The target is an Arc family DNA-binding protein from Periweissella beninensis.

Target sequence: MSDEKRFLLRLSQDLYDQISELARKDHRSVNSYIVNLLAQQLPINNFEDRHIIKQIINGASLDLVNNLVYVNGIYYRFKTDNNLSIDISANYCIVATDGNLLTLQRV

Starting antibody Fv, numbered sequentially along each chain: VH: EVQLVQSGAEVKKPGESLRISCKGSGYDFTSSFPEWVRQMPGKGLEWMGDIYPKYGAITYSPSFQGHVTISADKSISTAYLQWSSLKASDTAMYYCARLSFAGNSPIIYWGQGTLVTVSS VL: DIVMTQTPLSLPVTPGEPASISCKSSQSLLNSNSNIQALTWYLQKPGQSPQLLIYWASNRASGVPDRFSGSGSGTDFTLKISRVEAEDVGVYYCQNAVGLPWTFGQGTKLEIK

Here is the predicted structure of the unmutated complex.
């Protein structure tokens, strides 16, 4: 069984149009953009933890649909060091953080 | 060939400022971690902090936070360690090291060390 | 901070004989995401900078002779030298690499007796 929950979200047309334009500029689906916004507002995603730098992440643990990774009990957003695609068979090092956004370098 | 060349030995008095350097060559400086490690006379190794120059991301060991400044100049592939006011207890050997990754493995090279002597 | 404890602190060895160094950490060095045992071993030869010997508990770094081997998991790690040679003298350090801050053991001084 998938570990995802699906539900209907109702938005004003104006809010949807704003989110849709922002998602487009960020090269994301609307769903991914919304999930990232919600993750940023949760207490576990406001955690600035410089202790996480240099941890090694298995590529298979990265949620490429929602752009999330679970590390030390916390969900973070991520991007690659050079905008390279994720190889799920590889390991990645956390080389930088900006809030709840991790930058990953392939190992 | 990867090389880390540190600035020369320093003899200083308490209260003086100092910046020491670590120049890297033969690798992508911006996508690696310059590390600073202190070794007090006759003692072991103590990690002071690092920087990832591409993003300017700096992490300090809690023991050194507020006591030193770590920085880098990407244009000349050089990392720096800096004190605004030296103390006698800062007398030590200071190593830079470089952490990078290739071939699914960490790669670590060390500079030759910079001896800093602080005495009245 | 993760405390790293090495034993013995001094290790006199007859050339050609084996040597073993223990490293214990106050917390597990297992990275649960990647399943990597993030323990590093260094050798600092007299008058020299440290050099990498073993990464991720058991992997020899490039150029390290196969007489060096690392093992262990969780909080207990061991470095072994199958036959000590004169050039192996120096101080051996284990290091936590599971997270920051990096922390080192006290060092084990290996000497030829």
């Amino acid at each position: 069984m998938s570990d995802e929950k699906r539900f209907l979200l109702r938005l004003s047309q104006d809010l949807y149009d704003q989110i849709s334009e922002l998602a487009r500029k960020d090269h994301r689906s609307v769903n991914s953009y919304i999930v990232n916004l919600l993750a940023q507002q949760l207490p576990i995603n406001n955690f600035e933890d410089r202790h996480i730098i240099k941890q090694i992440i298995n590529g298979a643990s990265l949620d490429l649909v929602n752009n999330l990774v679970y590390v030390n009990g916390i969900y973070y957003r991520f991007k690659t060091d050079n905008n390279l695609s994720i190889d799920i068979s590889a390991n990645y090092c956390i080389v930088a953080t900006d809030g709840n956004l991790l930058t990953l370098q392939r190992v | 060939e990867v090389q880390l060349v540190q600035s020369g030995a320093e003899v200083k008095k308490p209260g003086e400022s100092l910046r020491i350097s670590c120049k890297g060559s033969g690798y992508d400086f911006t996508s690696s971690f310059p590390e600073w490690v202190r070794q007090m006379p006759g003692k072991g190794l103590e990690w002071m902090g690092d920087i990832y120059p591409k993003y300017g991301a700096i992490t300090y060991s809690p023991s050194f936070q507020g006591h030193v400044t770590i920085s880098a100049d990407k244009s000349i592939s050089t990392a720096y360690l800096q004190w605004s006011s030296l103390k006698a207890s800062d007398t030590a050997m200071y190593y830079c090291a470089r952490l990078s990754f290739a071939g699914n493995s960490p790669i670590i090279y060390w500079g030759q060390g910079t001896l800093v002597t602080v005495s009245s | 901070d993760i405390v790293m404890t090495q034993t013995p602190l001094s290790l006199p060895v007859t050339p050609g004989e084996p040597a073993s160094i223990s490293c214990k950490s106050s917390q597990s060095l297992l990275n649960s995401n990647s399943n990597i045992q993030a323990l590093t071993w260094y050798l600092q030869k007299p008058g020299q900078s440290p050099q990498l010997l073993i990464y991720w508990a058991s992997n020899r770094a490039s150029g390290v002779p196969d007489r060096f081997s690392g093992s262990g998991s969780g909080t207990d790690f061991t470095l072994k030298i199958s036959r000590v040679e004169a050039e192996d003298v120096g101080v051996y350090y284990c290091q936590n690499a599971v997270g920051l801050p990096w922390t080192f053991g006290q060092g084990t001084k290996l000497e030829i007796k």

All structures here are predicted, and every binding outcome is computed from them rather than measured.

## Heavy-chain F101Y

Heavy-chain Phe101 rests against target Ile56, Cys93 and Val107. How does F101Y affect binding strength?

Predicted strength decreases. Tyrosine keeps those contacts, but heavy-chain Ser31 and Asn104 lose backbone hydrogen bonds to target Gln105 and Val107, respectively. The added hydroxyl may shift the fit.

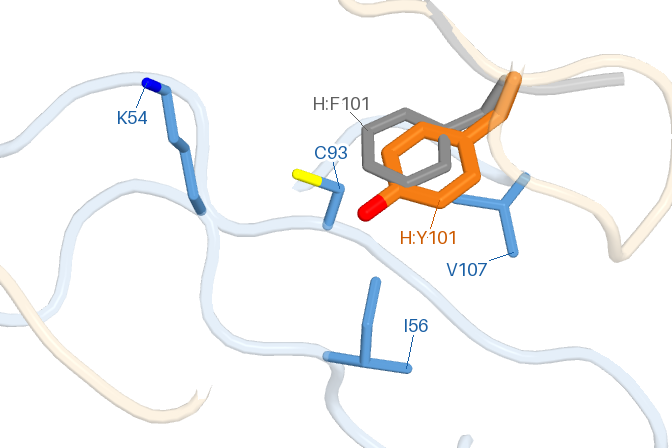
Heavy-chain F101Y, old side chain gray and new orange, with target Ile56, Cys93 and Val107 in blue. The close-ups each come from a single predicted structure, whose polar contacts are dashed; the description keeps to bonds found in a majority of the models.

## Light-chain G99K

Light-chain Gly99 grazes target His51. What is the verdict on G99K?

Indifferent: predicted binding hardly changes, and the template stays. Lysine only brushes target Glu48 and Asp49, apparently too loosely for a useful salt bridge. Heavy-chain bonds to target Asp81 and Asn82 disappear without evident net cost.

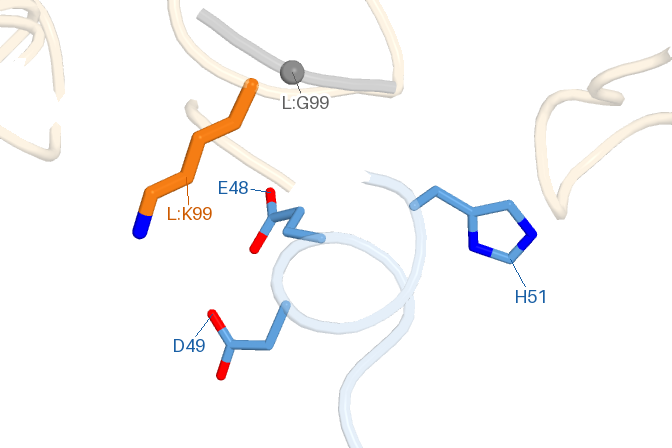
Light-chain G99K with target Glu48, Asp49 and His51.

## Light-chain S34N

Light-chain Ser34 lies against target Ile56 and hydrogen-bonds to its backbone. What happens with S34N?

Modelled binding deteriorates. Asparagine keeps the bond but loses the packing, while neighbouring light-chain Asn33 loses bonds to target Asn58 and Ser61. The larger residue probably unsettles CDR-L1.

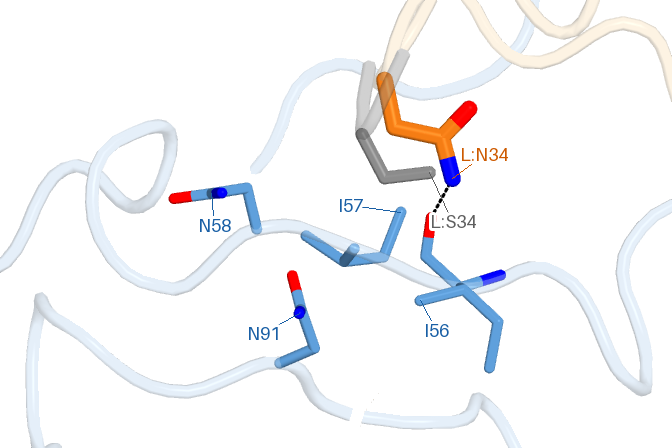
Light-chain S34N with target Ile56, Ile57 and Asn58.

## Light-chain S34W

True or false: S34W, replacing the same light-chain serine beside target Ile56, would boost affinity?

False; predicted affinity falls sharply. Tryptophan retains serine's contacts and reaches target Asn91, but the heavy chain loses hydrogen bonds to target Gln105 and Asn82. Accommodating the bulky ring may displace the antibody.

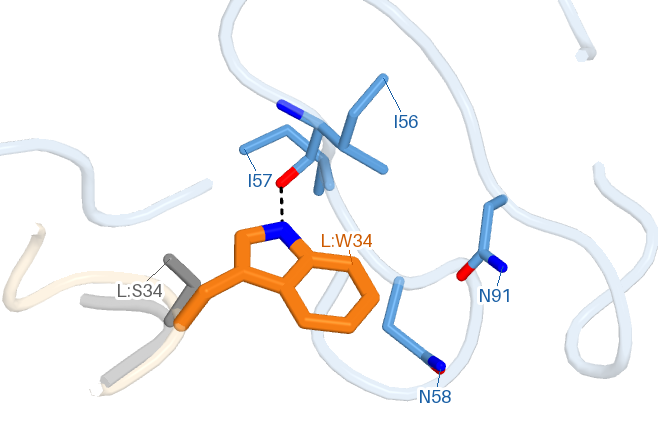
Light-chain S34W with target Ile56 and Asn91.

## Heavy-chain S105D

Heavy-chain Ser105 just reaches target Val107. Which way does binding move with S105D?

Steeply downward, in the prediction. Aspartate finds no stable partner, and heavy-chain Asn104 loses its backbone bond to Val107. That valine ends the target chain, so its terminal carboxylate might repel the new charge.

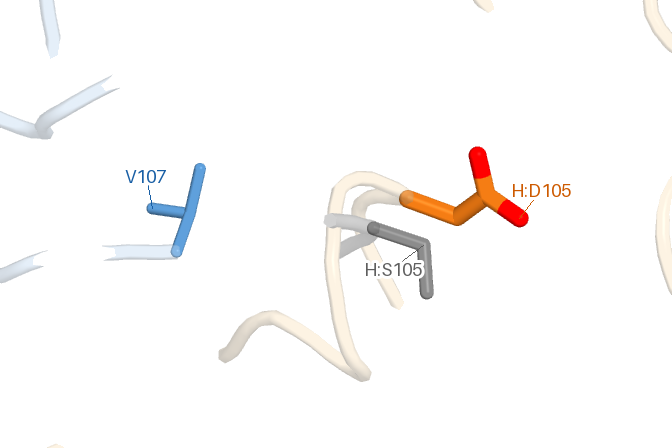
Heavy-chain S105D with target Val107.

## Heavy-chain F101G

F101G removes the heavy-chain ring covering target Ile56, Cys93 and Val107. Does it help, hurt or do neither?

It badly hurts predicted binding, and the mutant cannot be placed reliably on the target. Glycine likely both removes a hydrophobic anchor and loosens CDR-H3.

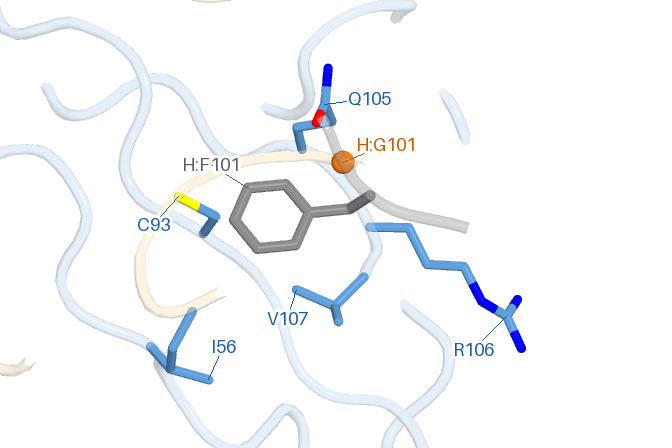
Heavy-chain F101G overlaid on the template's pose, with target Ile56, Cys93 and Val107.

## Heavy-chain F101I and N104L

Near that same patch under heavy-chain Phe101, heavy-chain Asn104 hydrogen-bonds to target Asn91 and Val107. What is the impact of F101I with N104L?

Computed binding strength decreases greatly, with no dependable docking arrangement. Losing the flat ring, the polar amide or both could be responsible.

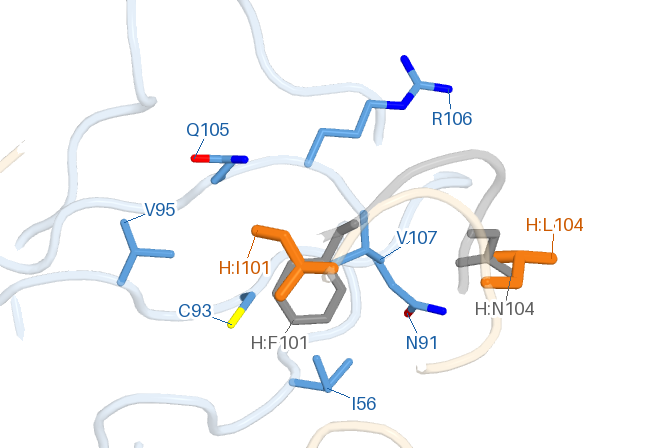
Heavy-chain F101I and N104L with target Ile56, Asn91, Cys93 and Val107.

## Heavy-chain F33M

Heavy-chain Phe33 presses against target Ile53, Lys54 and Val95. What is the verdict on F33M?

Unfavorable: weaker predicted binding. Methionine keeps the latter two contacts but misses Ile53, suggesting that a broad ring fills this space better. Heavy-chain bonds to target Asp81 and Asn82 also vanish.

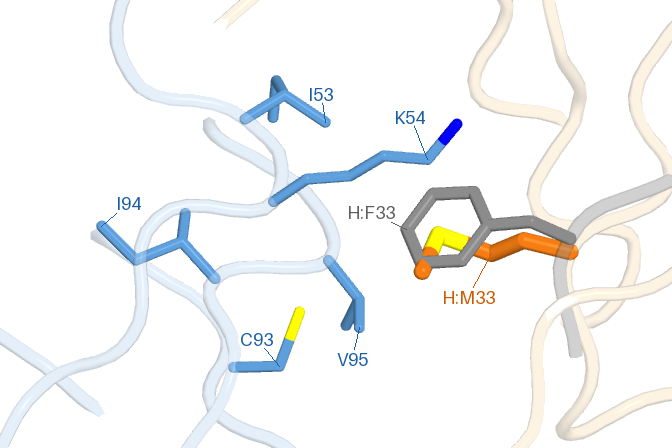
Heavy-chain F33M with target Ile53, Lys54 and Val95.

## Heavy-chain F101S and light-chain L100F

Heavy-chain Phe101 covers its hydrophobic patch, while light-chain Leu100 touches target Ile53 and Lys54 and bonds through its backbone to target His51. What happens with F101S and L100F together?

Binding is expected to deteriorate. Serine merely skims target Gln105, and the new phenylalanine leans only on His51. Both sites surrender their former packing, so either may contribute.

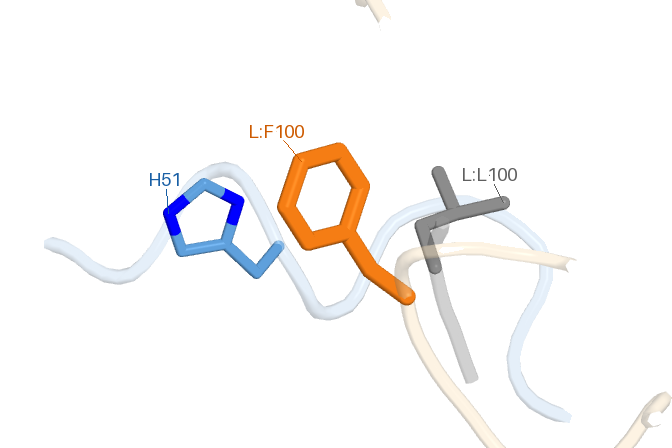
Light-chain L100F with target His51.

## Heavy-chain K54T and F101Y

Heavy-chain Lys54 forms a salt bridge with target Asp81 and a hydrogen bond with target Asn82; heavy-chain Phe101 meets target Ile56, Cys93 and Val107. True or false: K54T with F101Y would raise affinity?

False; predicted affinity goes down. Threonine makes no lasting contact, while tyrosine preserves the ring's packing. F101Y alone already sets this template back, so threonine's share is unclear.

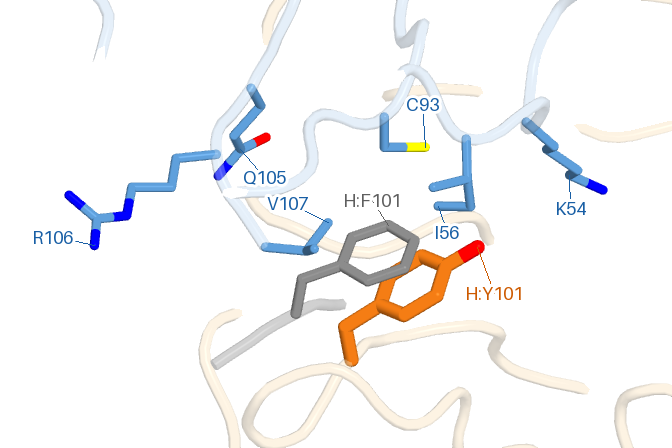
Heavy-chain F101Y with target Ile56, Cys93 and Val107.

## Heavy-chain Y52M

Heavy-chain Tyr52 sits against target Val95 and hydrogen-bonds to target Gln105. Which way does Y52M move binding?

Nowhere much; the prediction stays flat and the template is retained. Methionine only grazes both residues, and heavy-chain bonds to target Asp81 and Asn82 drop out. These polar contacts seem dispensable.

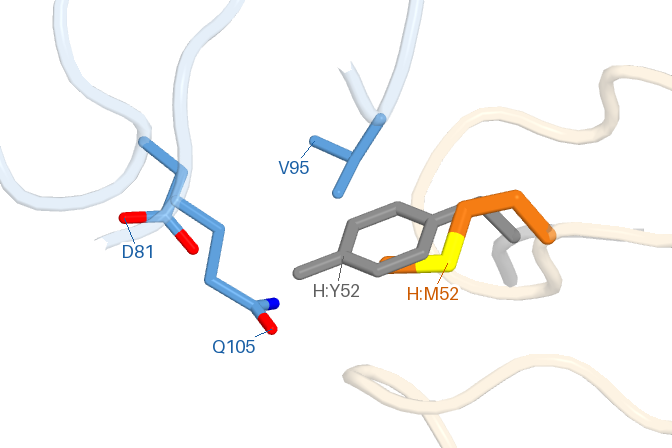
Heavy-chain Y52M with target Asp81, Val95 and Gln105.

## Heavy-chain A57T

Heavy-chain Ala57 scarcely reaches target Val95 and Ala96. Is A57T helpful, harmful or neutral?

It helps predicted binding, and this mutant becomes the template. Threonine nestles against target Ile53 and hydrogen-bonds to the Val95 backbone. Its methyl and hydroxyl appear to suit a strand offering both greasy side chains and an available backbone, outweighing contacts lost by light-chain Leu100.

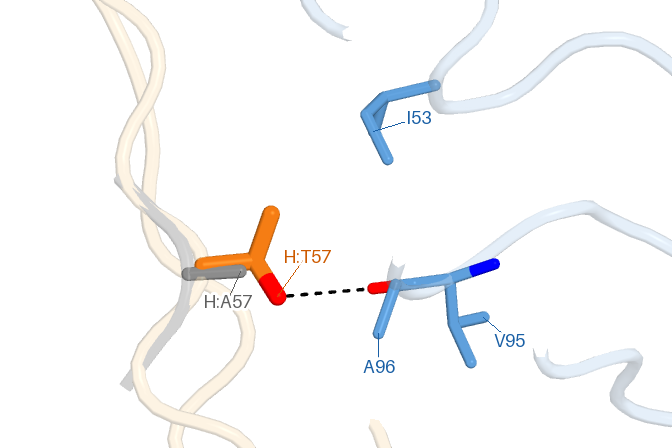
Heavy-chain A57T with target Ile53, Val95 and Ala96.

## Heavy-chain F101Y alongside Thr57

Heavy-chain Phe101 still covers target Ile56, Cys93 and Val107. How does F101Y affect the new template?

Predicted binding strength decreases. The packing survives, but the heavy-chain backbone bonds to target Gln105 and Val107 break again, suggesting the same difficulty accommodating the hydroxyl.

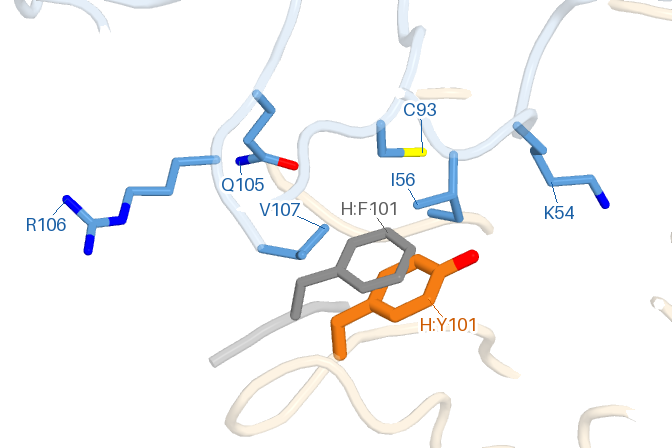
Heavy-chain F101Y with target Ile56, Cys93, Gln105 and Val107.

## Heavy-chain Y52F and G103N

Heavy-chain Tyr52 contacts target Val95 and Gln105, while heavy-chain Gly103 brushes target Val107. What is the verdict on Y52F with G103N?

Favorable: stronger predicted binding, so both join the template. Phenylalanine stays against Val95 and trades the Gln105 hydrogen bond for packing; asparagine still only brushes Val107. A less polar ring or a stiffer loop could explain the gain, but neither mutation is tested alone.

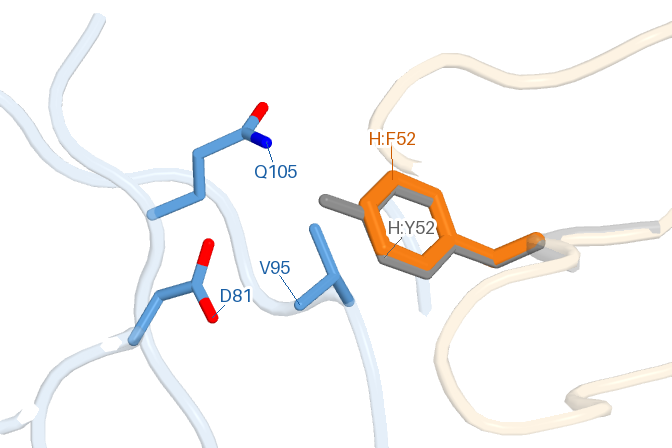
Heavy-chain Y52F with target Asp81, Val95 and Gln105.

## Heavy-chain F101Y alongside Phe52 and Asn103

Heavy-chain Phe101 remains on target Ile56, Cys93 and Val107. What happens with F101Y now?

Modelled binding stays about level, and the template keeps phenylalanine. Tyrosine makes the same contacts, this time with no losses elsewhere. Its cost apparently depends on the surrounding residues.

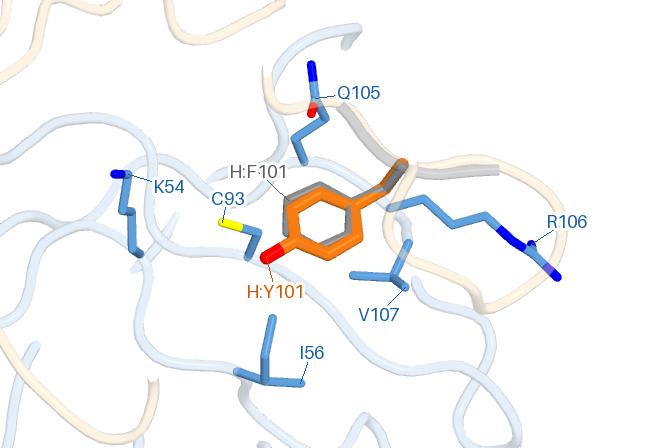
Heavy-chain F101Y with target Ile56, Cys93 and Val107.

## Light-chain W102E

Light-chain Trp102 lies against target Lys54. True or false: W102E would boost affinity?

True; predicted affinity goes up, and the mutation is kept. Glutamate forms a salt bridge with that lysine, and both touches and hydrogen-bonds to target His51. Light-chain Gln27 and Ser28 gain bonds to target Asp49 and Arg50, respectively. Some nearby packing is lost, but an acid probably complements this basic spot better than a large ring.

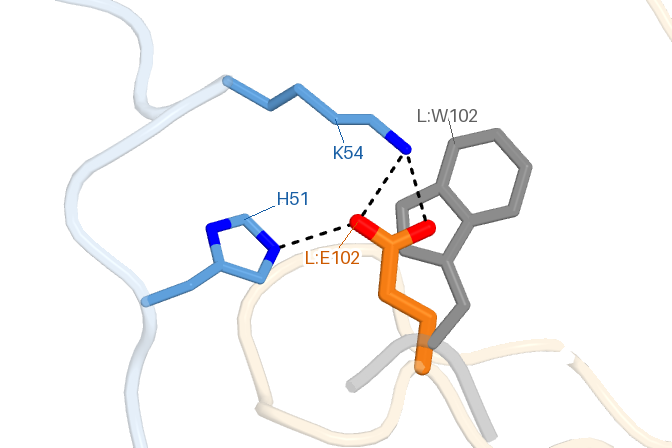
Light-chain W102E with target His51 and Lys54.

## What the target wants

The best design carries heavy-chain Y52F, A57T and G103N with light-chain W102E. It is predicted to bind far better than the start, with a confidently modelled interface.

Final sequence: VH: EVQLVQSGAEVKKPGESLRISCKGSGYDFTSSFPEWVRQMPGKGLEWMGDIFPKYGTITYSPSFQGHVTISADKSISTAYLQWSSLKASDTAMYYCARLSFANNSPIIYWGQGTLVTVSS VL: DIVMTQTPLSLPVTPGEPASISCKSSQSLLNSNSNIQALTWYLQKPGQSPQLLIYWASNRASGVPDRFSGSGSGTDFTLKISRVEAEDVGVYYCQNAVGLPETFGQGTKLEIK

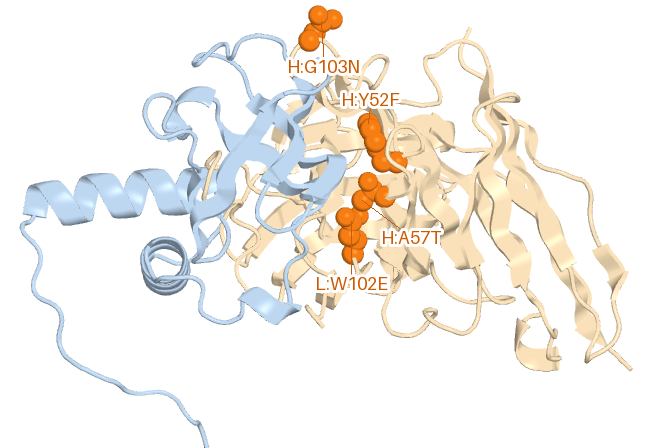
The final complex, target pale blue and binder pale orange, with mutated side chains as orange spheres.

The predictions favor acids around target Lys54, supplied by heavy-chain Glu35 and Asp50 and light-chain Glu102. For the target's hydrophobic strand surface, they favor phenylalanine at heavy-chain positions 33 and 101, plus threonine at 57 to combine packing with a backbone hydrogen bond. Heavy-chain Phe52 and Asn103 are supported as a pair, and small light-chain Ser34 suits the spot beside target Ile56.

They argue against enlarging that serine, placing aspartate at heavy-chain 105, or removing the rings at heavy-chain 33 and 101. Even tyrosine at 101 is at best neutral in predicted binding.